# Designing a minibinder for a Morganellaceae DUF2732 protein

The target is a DUF2732 domain-containing protein from Morganellaceae.

Target sequence: MDIEQLIKINREDERKAMAERSASRLENIASHILANKLDHAASAELLMSEAENIEHQAQELEYV

Starting binder sequence: SIVEKIIKFVKDPTEETKKELMEEMDKAAKEGSPEALLFLIAAGLLLGEIFQNKEFLKNAKKYIKEFAKKSGEKDPEVLEKQKSIFREIAKL

Computed backbone of the complex, before any changes:
Amino acid sequence: MDIEQLIKINREDERKAMAERSASRLENIASHILANKLDHAASAELLMSEAENIEHQAQELEYV
Amino acid sequence: SIVEKIIKFVKDPTEETKKELMEEMDKAAKEGSPEALLFLIAAGLLLGEIFQNKEFLKNAKKYIKEFAKKSGEKDPEVLEKQKSIFREIAKL
Repeated sequence: MDIEQLIKINREDERKAMAERSASRLENIASHILANKLDHAASAELLMSEAENIEHQAQELEYV
Repeated sequence: SIVEKIIKFVKDPTEETKKELMEEMDKAAKEGSPEALLFLIAAGLLLGEIFQNKEFLKNAKKYIKEFAKKSGEKDPEVLEKQKSIFREIAKL
């Protein structure tokens, strides 16, 4: 296995790990909504907070 | 369908596939059902984070605002669909 194949495999693994972490965070939010029986307004607050967190992390990457 | 266009974009992330997907998402959001908005929010947040795309995040925030305006009815079936949607998108 050459170096280019190793780099490609590592990039694919990083994307998969990111997708799993992102989905896990959103599944935790959905579970919290169900467990606490949150209405649409409370649910929207949690989802907006996650959207703003994602947006903030993306901005930090642009400046690093 | 919108699911087909999500799969197409994830497998081939070009400006064309992104534009096709975003147009379909906006069309579905005009229908405005709570289930549709939850799906669009999940898709926008996951795709925005995974592909580091501000346009998906902007759309997700728009759909969240529309979702907050819907009735406060708590439907466990709708919430379970939300969890299923997150898992399906994560598998792509």

Nothing here is measured in a lab: every structure and outcome is a computed prediction.

## The binder's helical face

Are Glu49Ile and Arg87His in the binder harmful or helpful to the complex? Harmful, by prediction, so the starting design remains the running best. Glu49 hydrogen-bonds to target Ser22 and forms a salt bridge with target Arg25, while Arg87 pairs with target Glu27. The variant cannot be placed reliably, but isoleucine and a mostly uncharged histidine would probably give up both charge pairs.

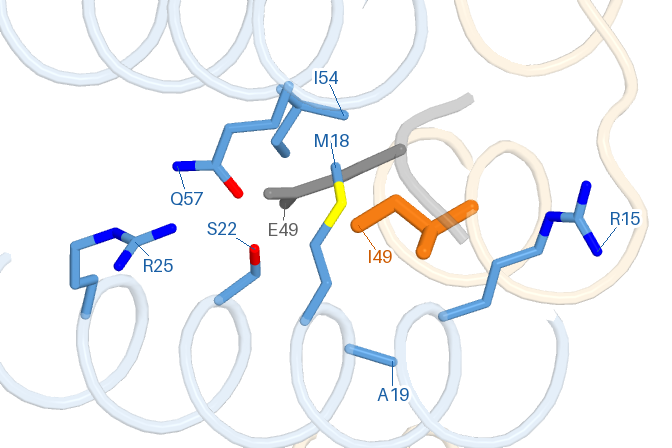
Glu49Ile near target Ser22, Arg25 and Ile54, with the old side chain gray, the new one orange and target residues blue. Each close-up shows one of several predicted models, with close polar atoms joined by dashes; the text follows the consensus of the predictions, so the two can differ.

If a design with Leu45Val and Ile64Leu were built, would it outbind the running best? Probably not; it is predicted to fall short. Leu45 rests against target Leu26, Ala51 and Ile54, and Ile64 against target Ala44, Leu47 and Met48. The new contacts are uncertain, but both replacements stay hydrophobic, which suggests that length or branching matters too.

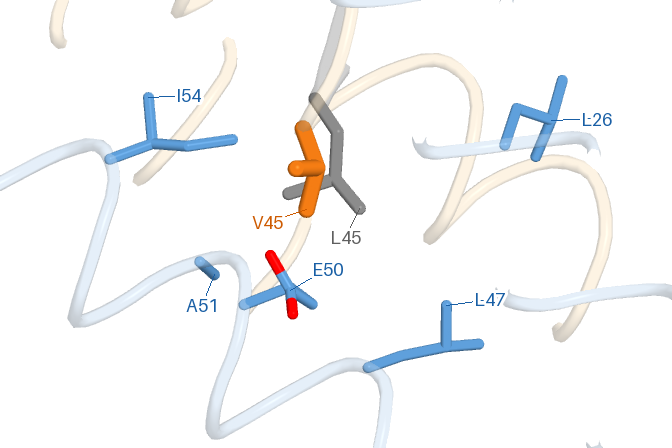
Leu45Val beside target Leu26, Ala51 and Ile54.

Would Leu45Arg with Arg87Gln disrupt binding? Yes, predicted binding suffers. No dependable pose emerges, but arginine would bring a charge into the hydrophobic patch around target Leu26, and glutamine cannot keep the salt bridge to target Glu27.

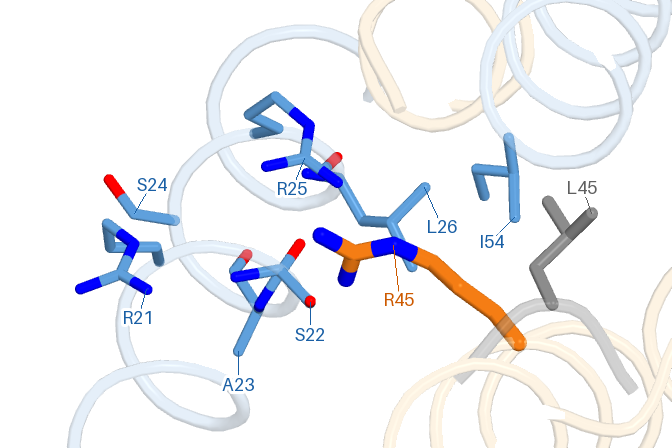
Leu45Arg laid onto the earlier design's pose, near target Arg25, Leu26 and Ile54.

If we swap in Leu45Trp and Ile50Trp, does the binder hold on any differently? Yes, its modelled grip weakens. Leu45 fits among three nonpolar target residues, and Ile50 lies against target Ala19. Two bulky rings may crowd these spots, though the structure is too uncertain to show it.

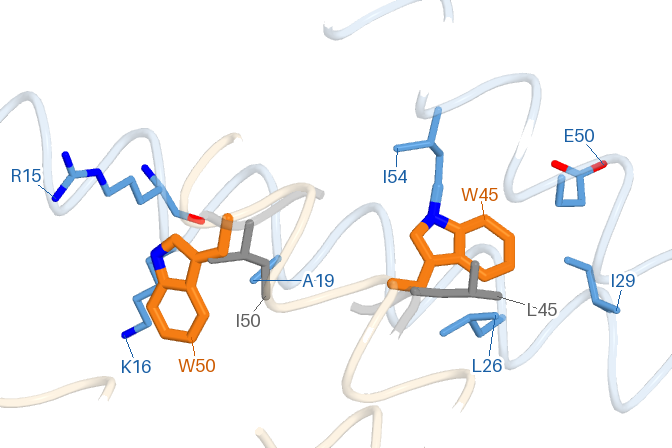
Leu45Trp and Ile50Trp with target Ala19, Leu26 and Ile54.

Do Leu46Met and Phe86Trp leave binding unchanged? No, predicted binding goes up, and this design becomes the running best. Met46 keeps target Ala23 and Leu26 but leaves Ser22, while Trp86 keeps target Leu26 and Ala30 but leaves Glu27. Flexible methionine or the broader ring may fit this nonpolar surface better, but the contacts alone do not explain the gain.

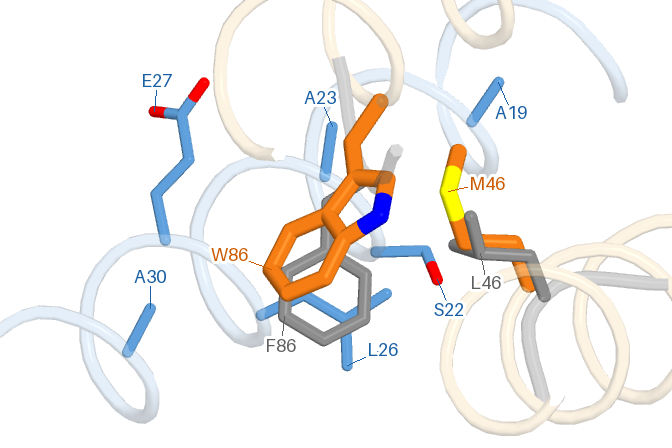
Leu46Met and Phe86Trp around target Ala23, Leu26 and Ala30.

## The loop at target His40 and the neighbouring helices

Do Lys74Val and Lys83Leu make the association less stable? No, it is predicted to become more stable, and both are carried forward. In the binder's loop, Val74 retains contact with target Ile33, adds His40 and forms a backbone hydrogen bond with target Leu38. Nearby, binder residues 70 to 72 gain contacts with target His40. On helix 5, Leu83 gives up a hydrogen bond to target Ser31 but still meets Glu27 and Ala30. Nonpolar side chains may seat this region better than lysines do.

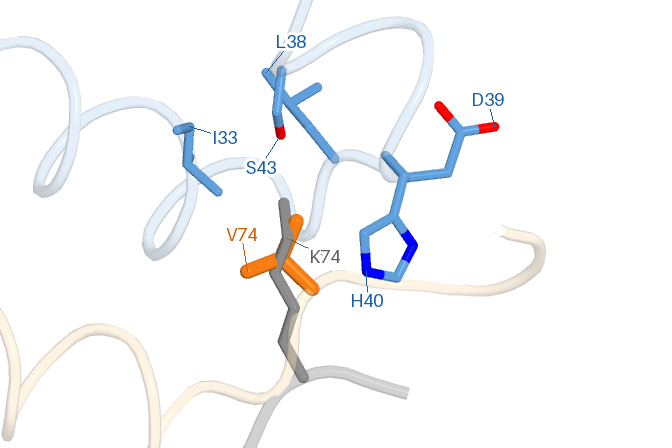
Lys74Val among target Ile33, Leu38 and His40.

Do Gly72Pro and Trp86Phe harm or help the complex? They are predicted to harm it greatly. Gly72 makes a backbone-to-backbone hydrogen bond with target His40. Proline, which has no amide hydrogen, loses that bond while keeping another to the same residue. Phe86 lacks tryptophan's steady contact with target Leu26 and Ala30, and Val74 slips off target Ile33. Either replacement could be responsible.

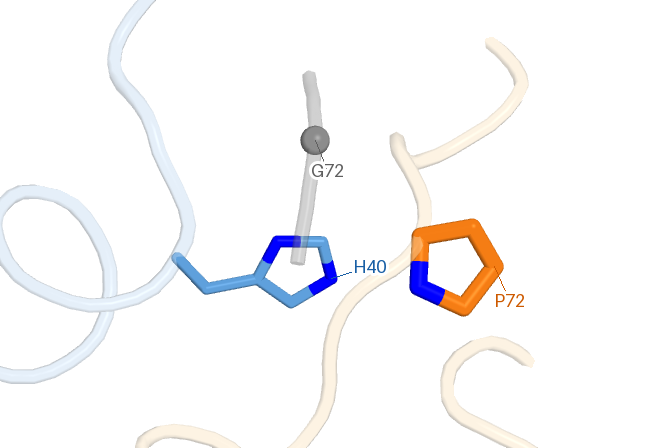
Gly72Pro beside target His40, with the old binder laid onto the new pose.

Would a design carrying Leu45Ala and Leu57Tyr beat the running best? Probably not; its computed binding falls far short. Leu45 covers target Ala51 and Ile54, and Leu57 meets target Ile54 and Glu55. With no trustworthy pose, we can only infer that alanine leaves a hollow or that tyrosine is too large.

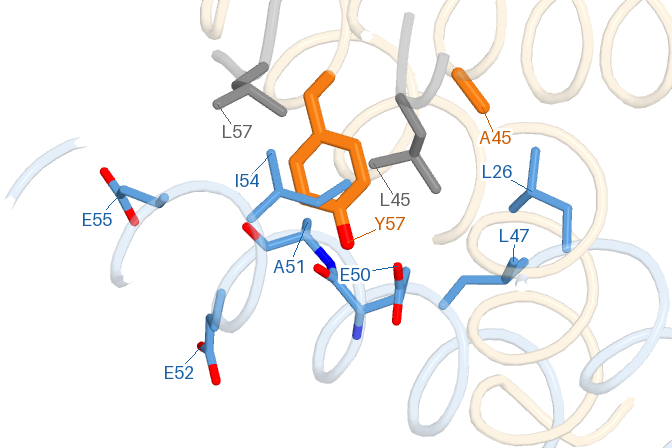
Leu45Ala and Leu57Tyr laid onto the earlier design's pose, near target Ala51, Ile54 and Glu55.

Would Glu73Val and Ala90Arg disrupt binding? Yes, it is expected to weaken. Glu73 only grazes the target, whereas Val73 settles against target Asp39. Position 90 shifts from target Ala19 to Ala23, and Arg87 stops packing against target Glu27. A long, charged arginine may suit that alanine-lined surface poorly, though its effect is not isolated.

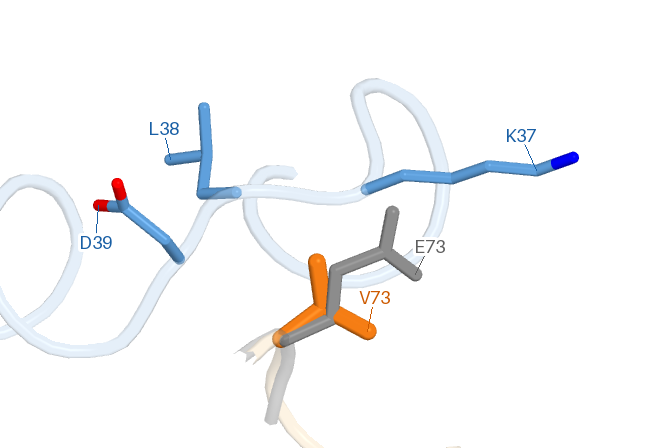
Glu73Val near target Lys37, Leu38 and Asp39.

With Ala42Leu and Trp86Phe swapped in, does the binder's hold change? Yes, it is predicted to hold on far better, making this the running best. Ala42 scarcely reaches target Leu26, but Leu42 presses against it. Phe86 also touches that leucine, while losing tryptophan's contact with target Ala30. Since Trp86Phe fares badly alongside Gly72Pro, its partner replacement matters. Here, a longer side chain and a smaller ring may fit together around one hydrophobic target residue.

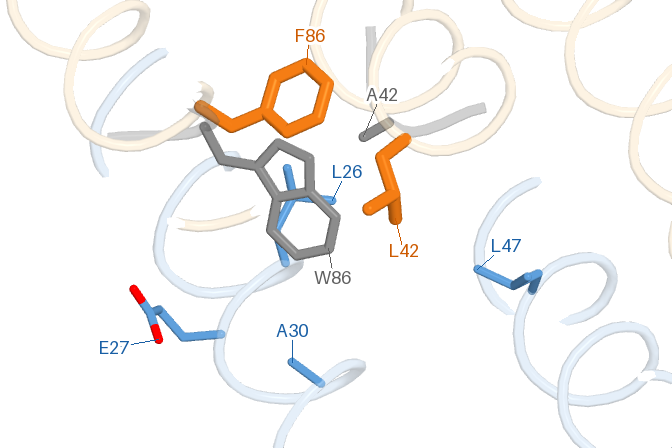
Ala42Leu and Trp86Phe around target Leu26 and Ala30.

Is binding unchanged by Ala68Lys and Val74Lys? No, predicted binding drops sharply. Lys68 reaches target Ala41 and Ala44, which alanine only brushes. Lys74 keeps valine's contact with target Ile33 and hydrogen-bonds to the backbone of target Leu38, while Met46 loses target Ser22 and Ala23. Drawing charged groups out of water may cost more than the added contacts repay.

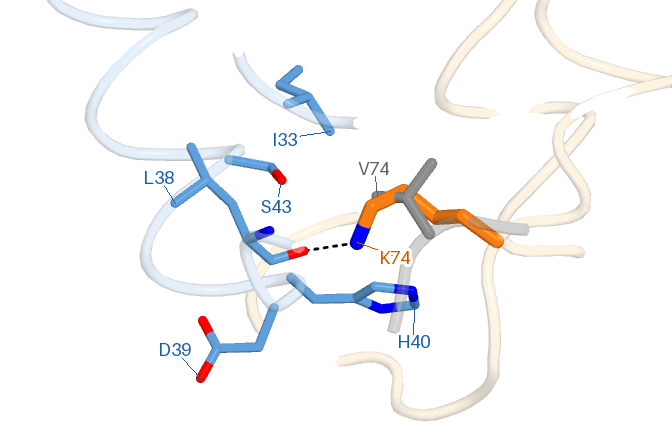
Val74Lys among target Ile33, Leu38 and His40.

## Salt bridges and the rim

Do Lys61Arg and Arg87Lys destabilize the association? No, modelled stability is about the same, and the running best stands. Like the lysine before it, Arg61 lies along target Met48 and Ala51 and pairs with Glu55. Lys87 preserves the bridge to target Glu27. Either positive side chain seems to serve.

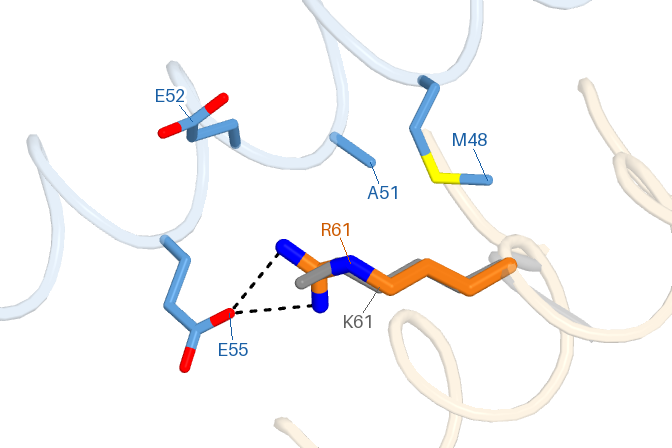
Lys61Arg with target Met48, Ala51 and Glu55.

Are Met46Glu and Ser71Pro harmful or helpful? Neither; the prediction is roughly neutral, and they are not kept. Glu46 still touches target Leu26 but loses Ser22 and Ala23. Pro71 retains serine's hydrogen bond to target His40, plausibly because that bond uses the binder's backbone rather than its side chain.

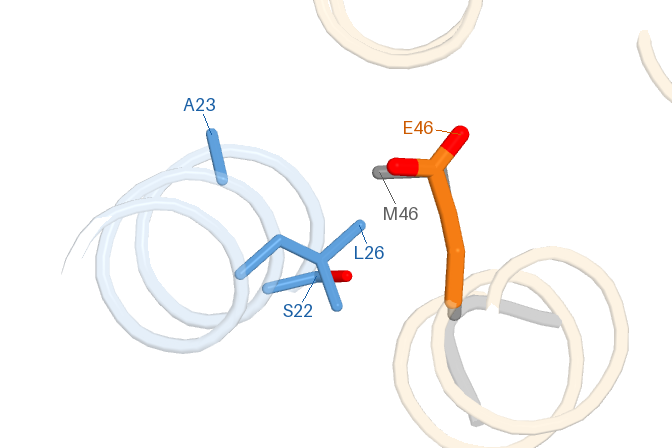
Met46Glu beside target Ser22, Ala23 and Leu26.

Assuming a design with Phe51Trp and Ala68Tyr were built, would it bind better than the running best? Probably not; they are predicted to be even, so nothing is carried forward. Either ring at position 51 leans on target Arg15, and Tyr68 turns alanine's glancing approach to target Ala41 and Ala44 into packing. There appears to be room for bulk, but little reward.

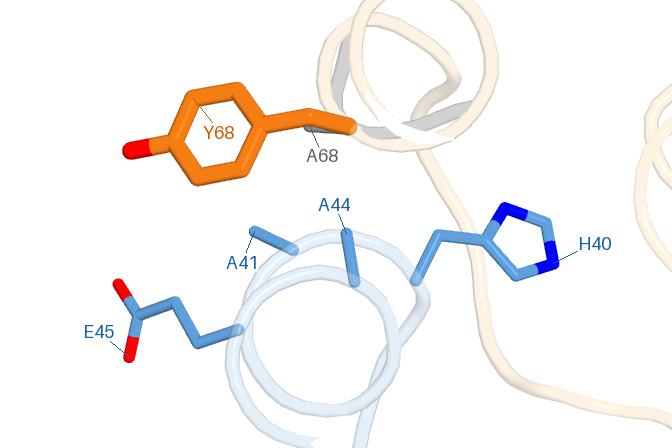
Ala68Tyr near target His40, Ala41 and Ala44.

Would Gln52Trp and Lys70Arg disrupt binding? No, predicted binding looks undisturbed, and the running best stays. Gln52 just skims target Leu61, whereas Trp52 spreads across target Met18, Gln57, Ala58 and Leu61. Arg70 keeps the backbone hydrogen bond to target His40 but loses lysine's packing there. The effects may cancel, or both may be small.

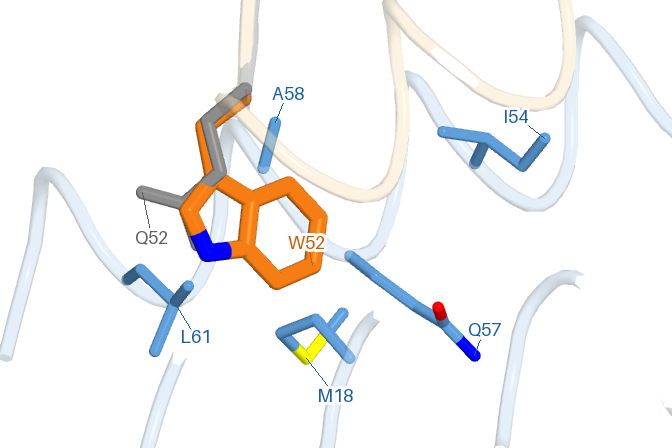
Gln52Trp with target Met18, Gln57, Ala58 and Leu61.

If we introduce Pro34Glu and Glu49Met, does the binder hold on any differently? Yes, its computed hold loosens, and neither is kept. Glu34 adds a hydrogen bond to the contact proline makes with target His40. Met49 lies against target Ser22, Arg25 and Ile54 but cannot form glutamate's salt bridge to Arg25. As with Glu49Ile, the missing charge is a plausible cause, though neither design isolates it.

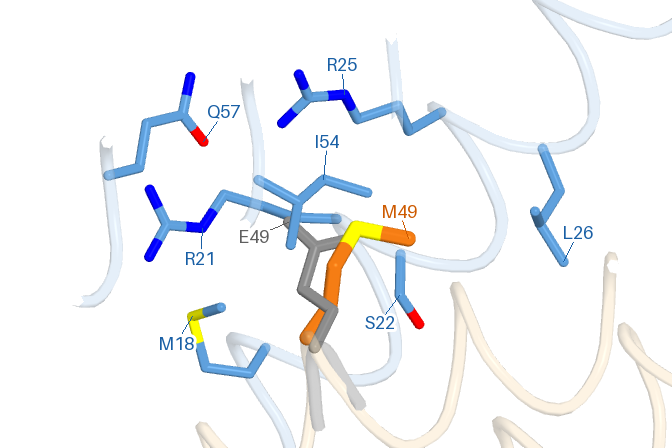
Glu49Met near target Ser22, Arg25 and Ile54.

## The whole interface

The best design overall carries Ala42Leu, Leu46Met, Lys74Val and Lys83Leu, with position 86 back at phenylalanine. It is predicted to bind far better than the start, with a confidently modelled interface.

Final binder sequence: SIVEKIIKFVKDPTEETKKELMEEMDKAAKEGSPEALLFLILAGLMLGEIFQNKEFLKNAKKYIKEFAKKSGEVDPEVLEKQLSIFREIAKL

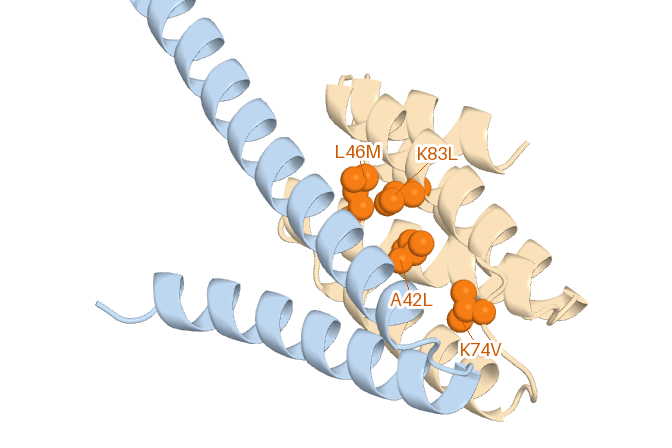
The final complex, with the target pale blue, the binder pale orange and side chains that differ from the start as orange spheres.

The predictions favor a closely fitted hydrophobic centre. Binder Leu42, Leu83 and Phe86 gather around target Leu26, joined by the more tolerant position 46. Leu45 and Leu57 cover target Ile54, and Ile64 meets target Leu47 and Met48. Every design that makes position 45 smaller, larger or charged does worse, although each includes a second replacement.

Around that centre, they favor complementary charges: glutamate at binder position 49 for target Arg25, and lysine or arginine at 61 and 87 for target Glu55 and Glu27. In the binder's loop, they favor Gly72 bonded to the backbone of target His40, and nonpolar Val74 against target Ile33.

The paired replacements argue for avoiding an uncharged residue at 49, proline at 72, lysines at 68 and 74 together, and valine at 73 with arginine at 90. Designs with larger aromatic rings at the rim touch more of the target without a predicted gain in binding.